The target is the toxin RelE, a bacterial protein of a family known for cleaving mRNA on the ribosome. The site is a mostly helical surface, bordered by loops and a short stretch of strand, that mixes hydrophobic and charged side chains.

Target sequence: MKKKALRVFKTAWFTKKARSAGIPDAELCKAARELTDGQGDDLGGNVWKKRLDKNTKRGIVVNKVGDFWVFVYVFAKSARENIDDRELRGFKKLARDYGAAKPADIDWMLEAKELVEICNG

Starting design, an 86-residue minibinder: NPARSAIARRIRQTAIEVLADPDRPYPRETIEGFVGILLYPEDLVELLRRLARAGTPAAREQYRTVLEVAFPSPEARRRIEARARR

Computed backbone of the complex, before any changes:
């Protein structure tokens, strides 16, 4: 069975935060490849934490296995070390929703600019 | 067809539900994360209405923080609050 190419997205909010923090798309693309190889903190429920910006930031990234990654949230390590269990449950609900997305849903969200696709070459 | 993207609507509803009835206020950083999914003023109006109806001290504090995070300008905050009141 031929493996699908992974797709990588940012939410509109993450796009703004990454730009203001100076996190280039190239770094996010590398992070997504590393996450695919299991290099990150698996928080369960298709939610991952990834070190970003020379280890000064943490990204919360949602996965649909075999399909895509979505960067949804970023915080400064200096402001907090981790998210708490209540926050994590919220992100897991989002991961479930993204996991149910069909290609047409993704196309709609790209057209509506709710998502930005990166890592296309 | 926007009317047929139930998943996109569900994602926005999930963010609203997470923030709408806290036992205690979420940290600002958390609110920033979930507000970032709420791209449209009508979603933020719905969240603000739910927090106002809840009426608890936690919900009032969350209401203020959502406004600050989503609308840095005092003018923008006034406009969105007017919409939340109808």
């Amino acid at each position: 069975m031929k493996k699908k190419a992974l797709r990588v997205f940012k939410t509109a909010w993450f796009t703004k935060k990454a730009r203001s923090a100076g996190i280039p798309d190239a770094e996010l693309c590398k992070a997504a490849r590393e996450l695919t190889d299991g290099q990150g903190d698996d928080l369960g429920g298709n939610v991952w934490k990834k070190r970003l910006d020379k280890n000064t930031k943490r990204g919360i990234v949602v996965n649909k296995v075999g399909d895509f990654w979505v960067f949804v949230y970023v915080f400064a390590k200096s402001a907090r070390e981790n998210i708490d269990d209540r926050e994590l449950r919220g992100f897991k609900k989002l991961a479930r929703d993204y996991g149910a997305a069909k290609p047409a849903d993704i196309d709609w969200m790209l057209e509506a600019k709710e998502l930005v696709e990166i890592c296309n070459g | 067809n926007p009317a047929r993207s139930a998943i996109a609507r569900r994602i926005r509803q999930t963010a609203i539900e997470v923030l709408a009835d806290p036992d205690r206020p979420y940290p600002r950083e958390t609110i920033e994360g979930f507000v970032g999914i709420l791209l449209y003023p009508e979603d933020l109006v719905e969240l603000l209405r739910r927090l106002a109806r809840a009426g608890t001290p936690a919900a009032r504090e969350q209401y203020r923080t959502v406004l600050e995070v989503a609308f840095p300008s005092p003018e923008a905050r006034r406009r969105i609050e007017a919409r939340a009141r109808r």

The binder's first helix lies along the target's Leu94, Asp97 and Trp108, while a loop and its second helix face Trp13, Tyr73, Glu87 and Phe91. All structures and outcomes here are computed, so every statement about binding is a prediction rather than a measurement. Each round alters the baseline, the best design so far. Substitutions always refer to the binder.

## Round 1: position 10

Problem: What does R10G do in the first helix?

Solution: It is predicted to be strongly deleterious. Arg10 rests against the target's Asp97, which glycine hardly reaches. Elsewhere, target Leu94 gains contact with binder Ile11 but loses Phe34. Removing a positive side chain beside an acid probably costs something, and glycine may also loosen the helix.

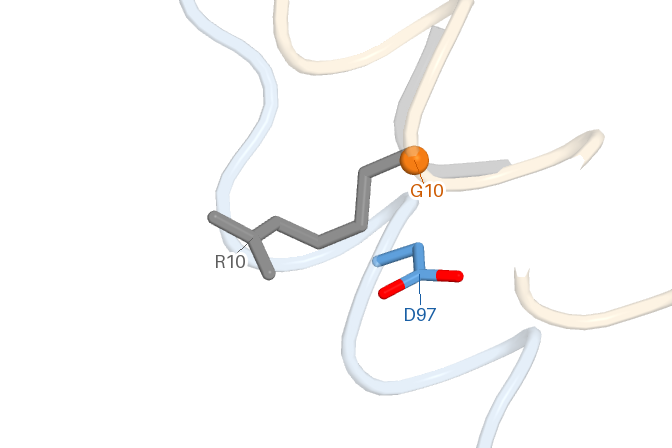
R10G beside Asp97, with the old side chain gray, the new one orange and target residues blue. Dashes in these pictures mark polar contacts in a single prediction; some don't hold up in repeat predictions, and the text doesn't count them.

## Round 2: positions 2 and 7

Problem: How does P2W+I7R fare, early in the first helix?

Solution: It ranks far lower. Residue 2 only grazes the target's Trp108 in either form. Arg7 keeps isoleucine's contacts with target Ala100, Ala101 and Asp105, and adds Asp97. A charged group may suit the two alanines poorly, but the contacts do not explain so large a drop.

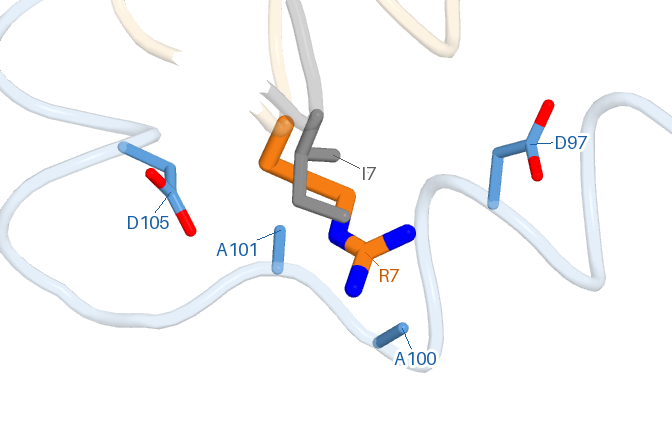
I7R with target Asp97, Ala100, Ala101 and Asp105.

## Round 3: positions 33 and 34

Problem: What follows from G33K+F34L in the second helix?

Solution: The modelled interface deteriorates sharply. Lys33 reaches the target's Trp13 and Tyr73, which glycine only skims. However, Phe34 covers target Gly90, Phe91 and Leu94, whereas leucine just brushes Leu94. Lost hydrophobic packing is a plausible cause, though lysine may contribute.

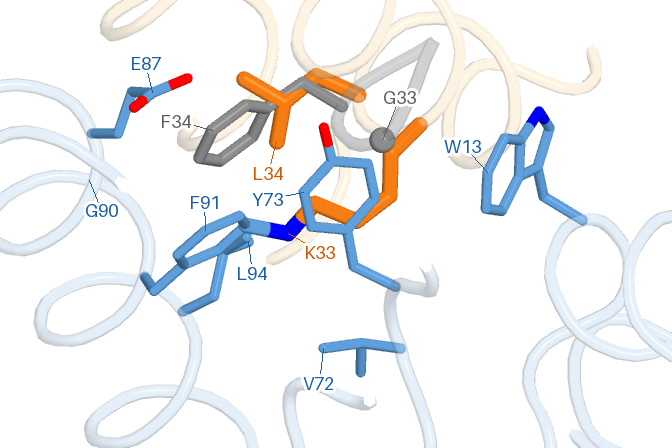
G33K+F34L near target Trp13, Tyr73, Gly90, Phe91 and Leu94.

## Round 4: positions 26 and 30

Problem: Y26F+T30I removes a hydroxyl from both the loop and the second helix. What happens?

Solution: The variant is predicted to bind better and becomes the baseline. Phe26 keeps tyrosine's contacts with the target's Arg86 and Glu87. Ile30 gives up threonine's hydrogen bonds to target Tyr73, Arg80 and Glu87, but lies against all three and Phe91 too. Nonpolar packing may outweigh those bonds, although neither substitution is tested alone.

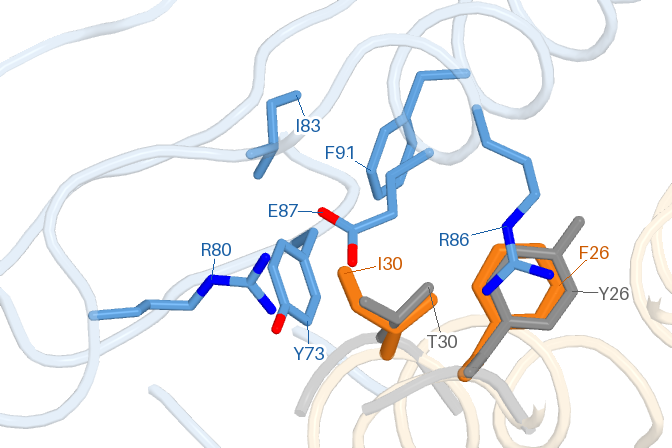
Y26F+T30I among target Tyr73, Arg80, Arg86, Glu87 and Phe91.

## Round 5: positions 2 and 30

Problem: How does P2A+I30L compare, with one substitution in each of the first two helices?

Solution: It ranks lower. In this baseline Pro2 touches the target's Trp108 and Glu111, while alanine makes no lasting contact. Leu30 retains target Tyr73, Glu87 and Phe91 and adds a backbone hydrogen bond to Tyr73, but loses Arg80. Either loss could matter.

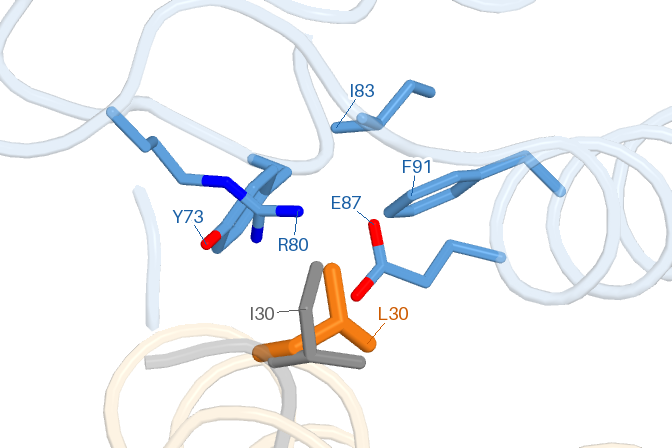
I30L with target Tyr73, Arg80, Glu87 and Phe91.

## Round 6: position 7

Problem: What is the effect of I7V in the first helix?

Solution: It is predicted to be neutral, so the baseline stays. Valine meets the same target residues, Ala100, Ala101 and Asp105, suggesting that a smaller branched side chain suffices. Binder Tyr40 loses its hydrogen bond to target Glu114 without evident cost.

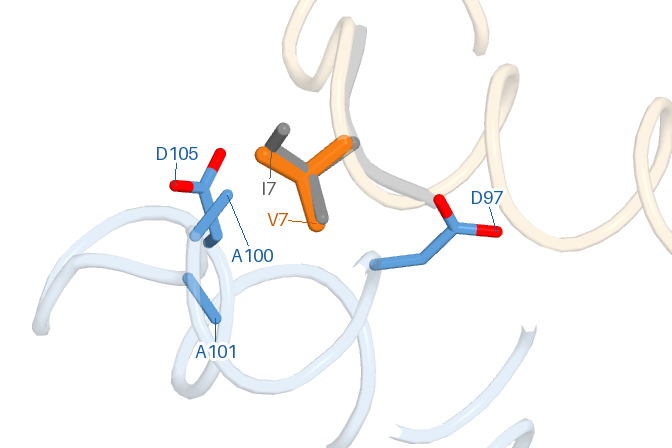
I7V facing target Ala100, Ala101 and Asp105.

## Round 7: position 6

Problem: What does A6P do near the start of the first helix?

Solution: The ranking is essentially unchanged. Both residues make only glancing contact with the target's Asp105. Proline often disrupts helices, but may be tolerated this close to the beginning of one.

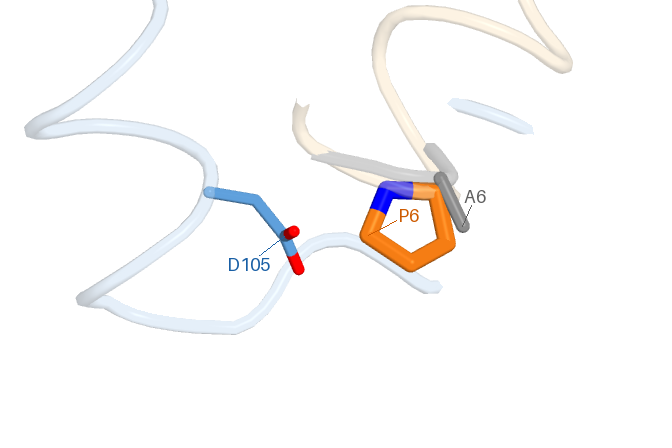
A6P near target Asp105.

## Round 8: positions 3 and 29

Problem: A3F+E29F puts an aromatic ring in each of the first two helices. How does it rank?

Solution: It ranks about level with the baseline. Ala3 skims the target's Trp108, and Phe3 finds no stable partner. Glu29 scarcely meets target Tyr73, whereas Phe29 makes a backbone hydrogen bond to it and lies against Tyr73, Phe75 and Arg80. The extra contact brings the pair no predicted gain.

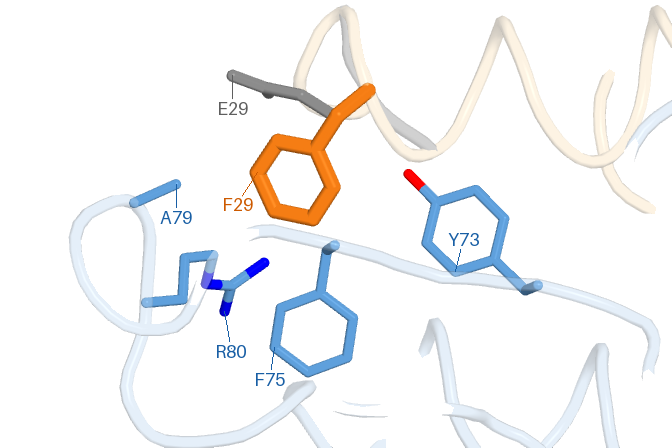
E29F beside target Tyr73, Phe75 and Arg80.

## Round 9: position 10

Problem: What happens with R10M in the first helix?

Solution: It is predicted to bind worse. Methionine still touches the target's Asp97. Elsewhere, binder Pro27 gains contact with target Glu87, and binder Ser5 loses packing against Asp105. Since glycine fares worse still, both length and positive charge probably help here.

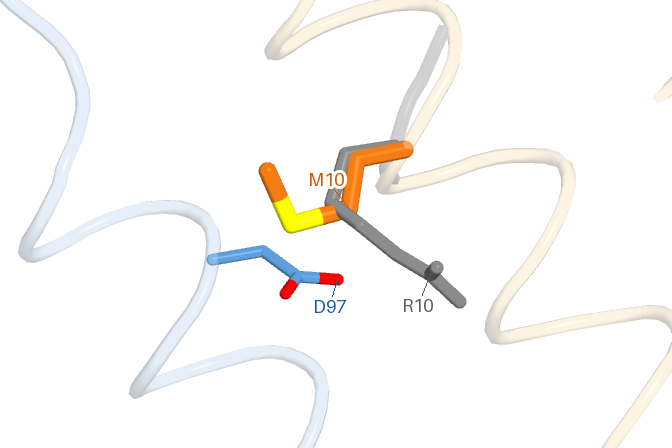
R10M beside target Asp97.

## Round 10: position 26

Problem: How does the loop respond to F26Q?

Solution: The result is a predicted loss. Phenylalanine spans the target's Arg86 and Glu87, but glutamine reaches only Arg86. Binder Pro25 loses its backbone hydrogen bond to Arg86, and farther away Ser5 loses packing while Asn1 gains a backbone bond to target Trp108. A flat ring probably covers these long side chains better.

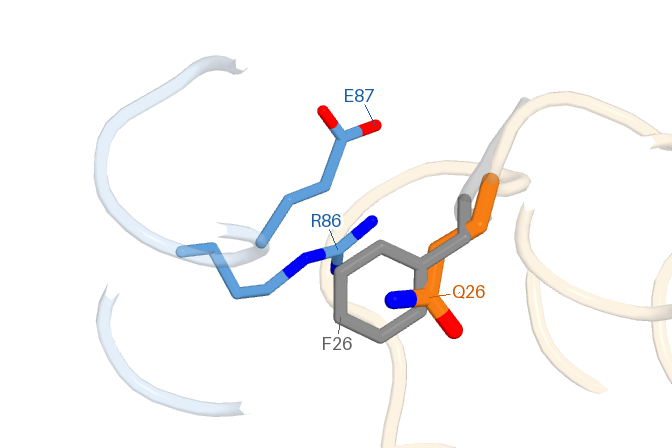
F26Q with target Arg86 and Glu87.

## Round 11: position 34

Problem: What does F34E do in the second helix?

Solution: It ranks far lower. Glutamate leaves the target's Gly90 and Leu94 and hardly meets Phe91. A carboxylate is poorly matched to this nonpolar patch. Together with the leucine in round 3, this suggests a need for a large hydrophobic ring.

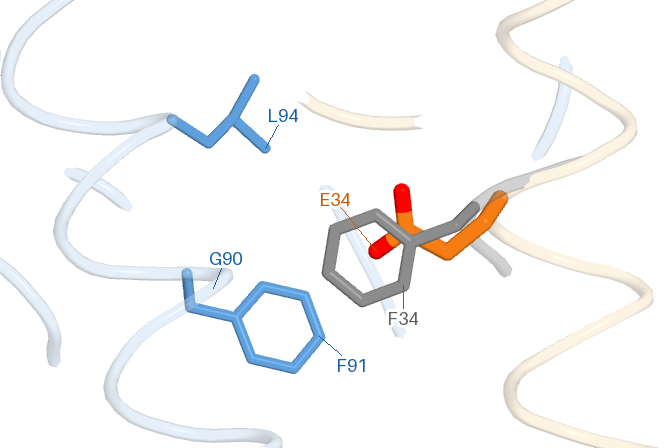
F34E facing target Gly90, Phe91 and Leu94.

## Round 12: position 29

Problem: What is the effect of E29S in the second helix?

Solution: The modelled interface improves, and Ser29 joins the baseline. Where glutamate only grazes the target's Tyr73, serine sits against it and forms a hydrogen bond. A short polar side chain seems to fit closely here, while phenylalanine's broader contact shows no such benefit in round 8.

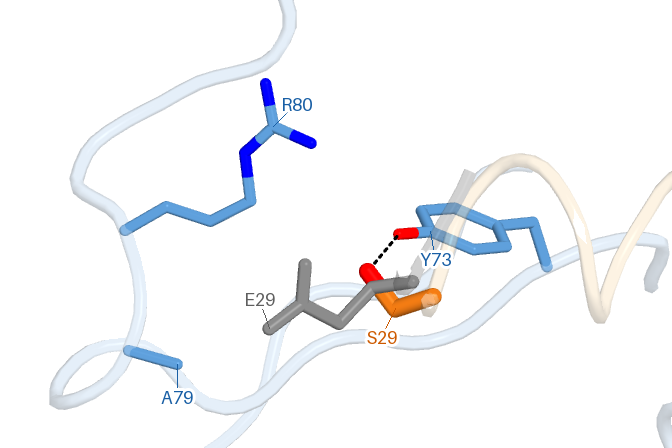
E29S near target Tyr73 and Arg80.

## Round 13: positions 14 and 30

Problem: How does T14W+I30W fare, with a tryptophan in each of the first two helices?

Solution: It is predicted to be strongly deleterious, and the complex cannot be modelled reliably. In the baseline, Thr14 touches the target's Lys93 and Leu94 and hydrogen-bonds to Asp97, while Ile30 nestles against Tyr73, Glu87 and Phe91. One or both tryptophans may be too bulky, but their contacts are unknown.

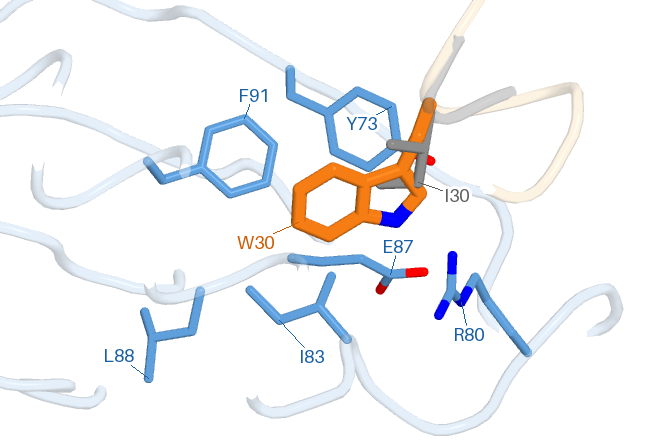
I30W, laid onto the earlier design's pose, near target Tyr73, Glu87 and Phe91.

## Round 14: positions 29 and 39

Problem: What follows from S29M+L39N, in the second helix and the loop after it?

Solution: The design ranks lower. Met29 shifts its packing from the target's Tyr73 to Phe75 and Arg80, holding Tyr73 through a backbone hydrogen bond. Leu39 touches target Ala12 and Glu114, whereas asparagine only brushes Glu114. Either substitution could be responsible.

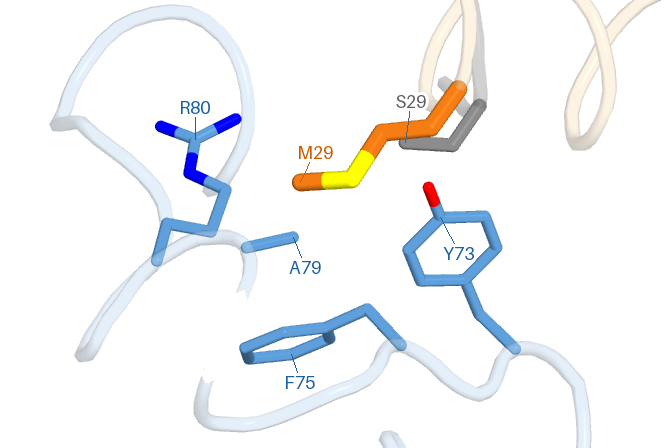
S29M with target Tyr73, Phe75 and Arg80.

## Round 15: positions 5 and 33

Problem: How does S5E+G33A compare, altering the first and second helices?

Solution: It brings a predicted gain and becomes the baseline. Glu5 keeps the target's Trp108 but drops serine's hydrogen bond and packing with Asp105. Ala33 settles against target Trp13 and Tyr73, which glycine scarcely reaches. Binder Arg4 gains a salt bridge to target Glu111, Pro27 meets Glu87, and Glu32 loses a backbone bond to Trp13. Alanine may fill a small gap and steady the helix, but the credit cannot be divided.

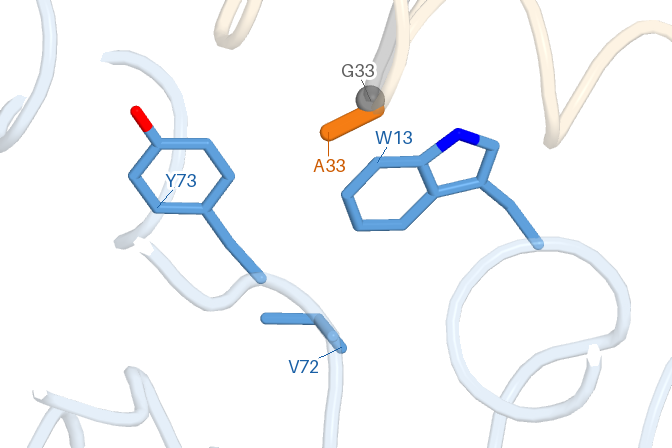
G33A beside target Trp13 and Tyr73.

## Round 16: positions 22 and 27

Problem: What does P22L+P27V do to the loop?

Solution: It is predicted to be neutral. Residue 22 stays at the fringe of the target's Arg86. Val27 largely gives up proline's contacts with target Arg80 and Glu87, which therefore seem to contribute little.

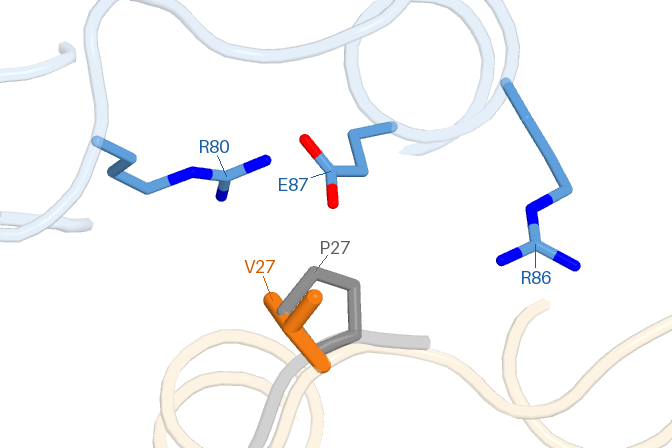
P27V near target Arg80 and Glu87.

## Round 17: positions 18 and 27

Problem: How does V18Y+P27E rank, in the first helix and the loop?

Solution: It ranks about the same. Tyr18 keeps valine's contact with the target's Gly90, reaches Arg86 and hydrogen-bonds to its backbone. Glu27 retains target Arg80 but loses Glu87. Binder Phe26 also loses Glu87, and Thr14 loses Leu94, so gains and losses may cancel.

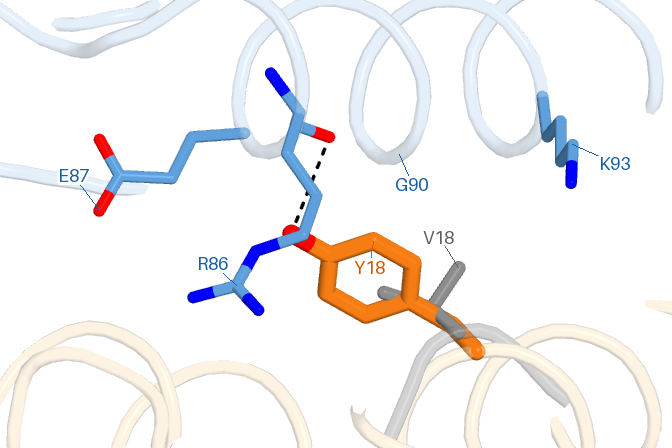
V18Y with target Arg86 and Gly90.

## Round 18: positions 4 and 5

Problem: What is the effect of R4S+E5N in the first helix?

Solution: The modelled interface is about as good as before, and the baseline stays. Ser4 loses arginine's salt bridge to the target's Glu111 and most of its contact with Trp108. Asn5 keeps Trp108 and adds packing and a hydrogen bond with target Asp105, perhaps in compensation.

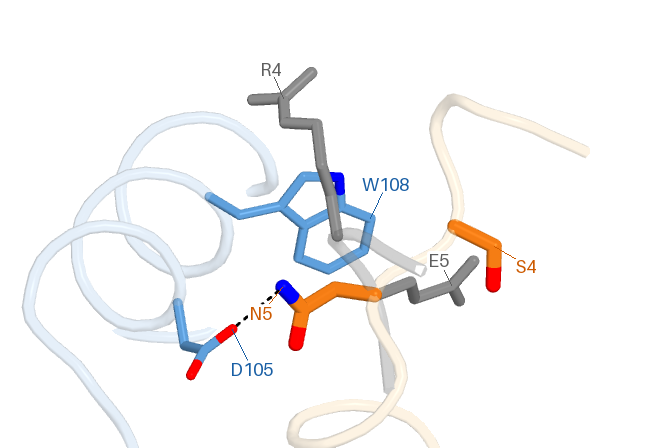
R4S+E5N near target Asp105 and Trp108, with the old binder laid onto the new pose.

## The resulting design

The best design comes from round 15 and carries S5E+Y26F+E29S+T30I+G33A. It ranks far higher than the start, and its interface is predicted with confidence.

Final sequence: NPAREAIARRIRQTAIEVLADPDRPFPRSIIEAFVGILLYPEDLVELLRRLARAGTPAAREQYRTVLEVAFPSPEARRRIEARARR

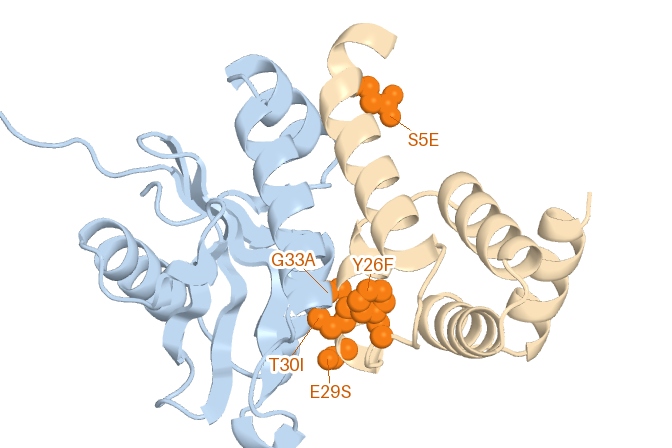
The final complex, with the target pale blue, the binder pale orange and side chains that differ from the start as orange spheres.

## What this target wants

The predictions favor a hydrophobic center, with binder Phe34 over the target's Gly90, Phe91 and Leu94, and Ile30 against Tyr73, Glu87 and Phe91. Around it, they favor an aromatic residue at 26 across target Arg86 and Glu87, serine at 29 bonding to Tyr73, and alanine at 33 beside Trp13. The support for Ile30 and Ala33 comes only from paired substitutions.

Along the binder's first helix, they favor arginine at 10 beside target Asp97 and isoleucine or valine at 7 over Ala100 and Ala101. Binder Ile11 and Thr14 also line this face, and Arg12 and Tyr40 hold target Glu114, though none is varied alone. Positions 3 to 6, 18, 22 and 27 appear more tolerant.

The predictions argue against removing the ring at 26 or 34, replacing Arg10 with glycine or methionine, and placing tryptophans at both 14 and 30. Long positive side chains at 7 and 33 also warrant caution, since each appears in a pair with a large predicted loss.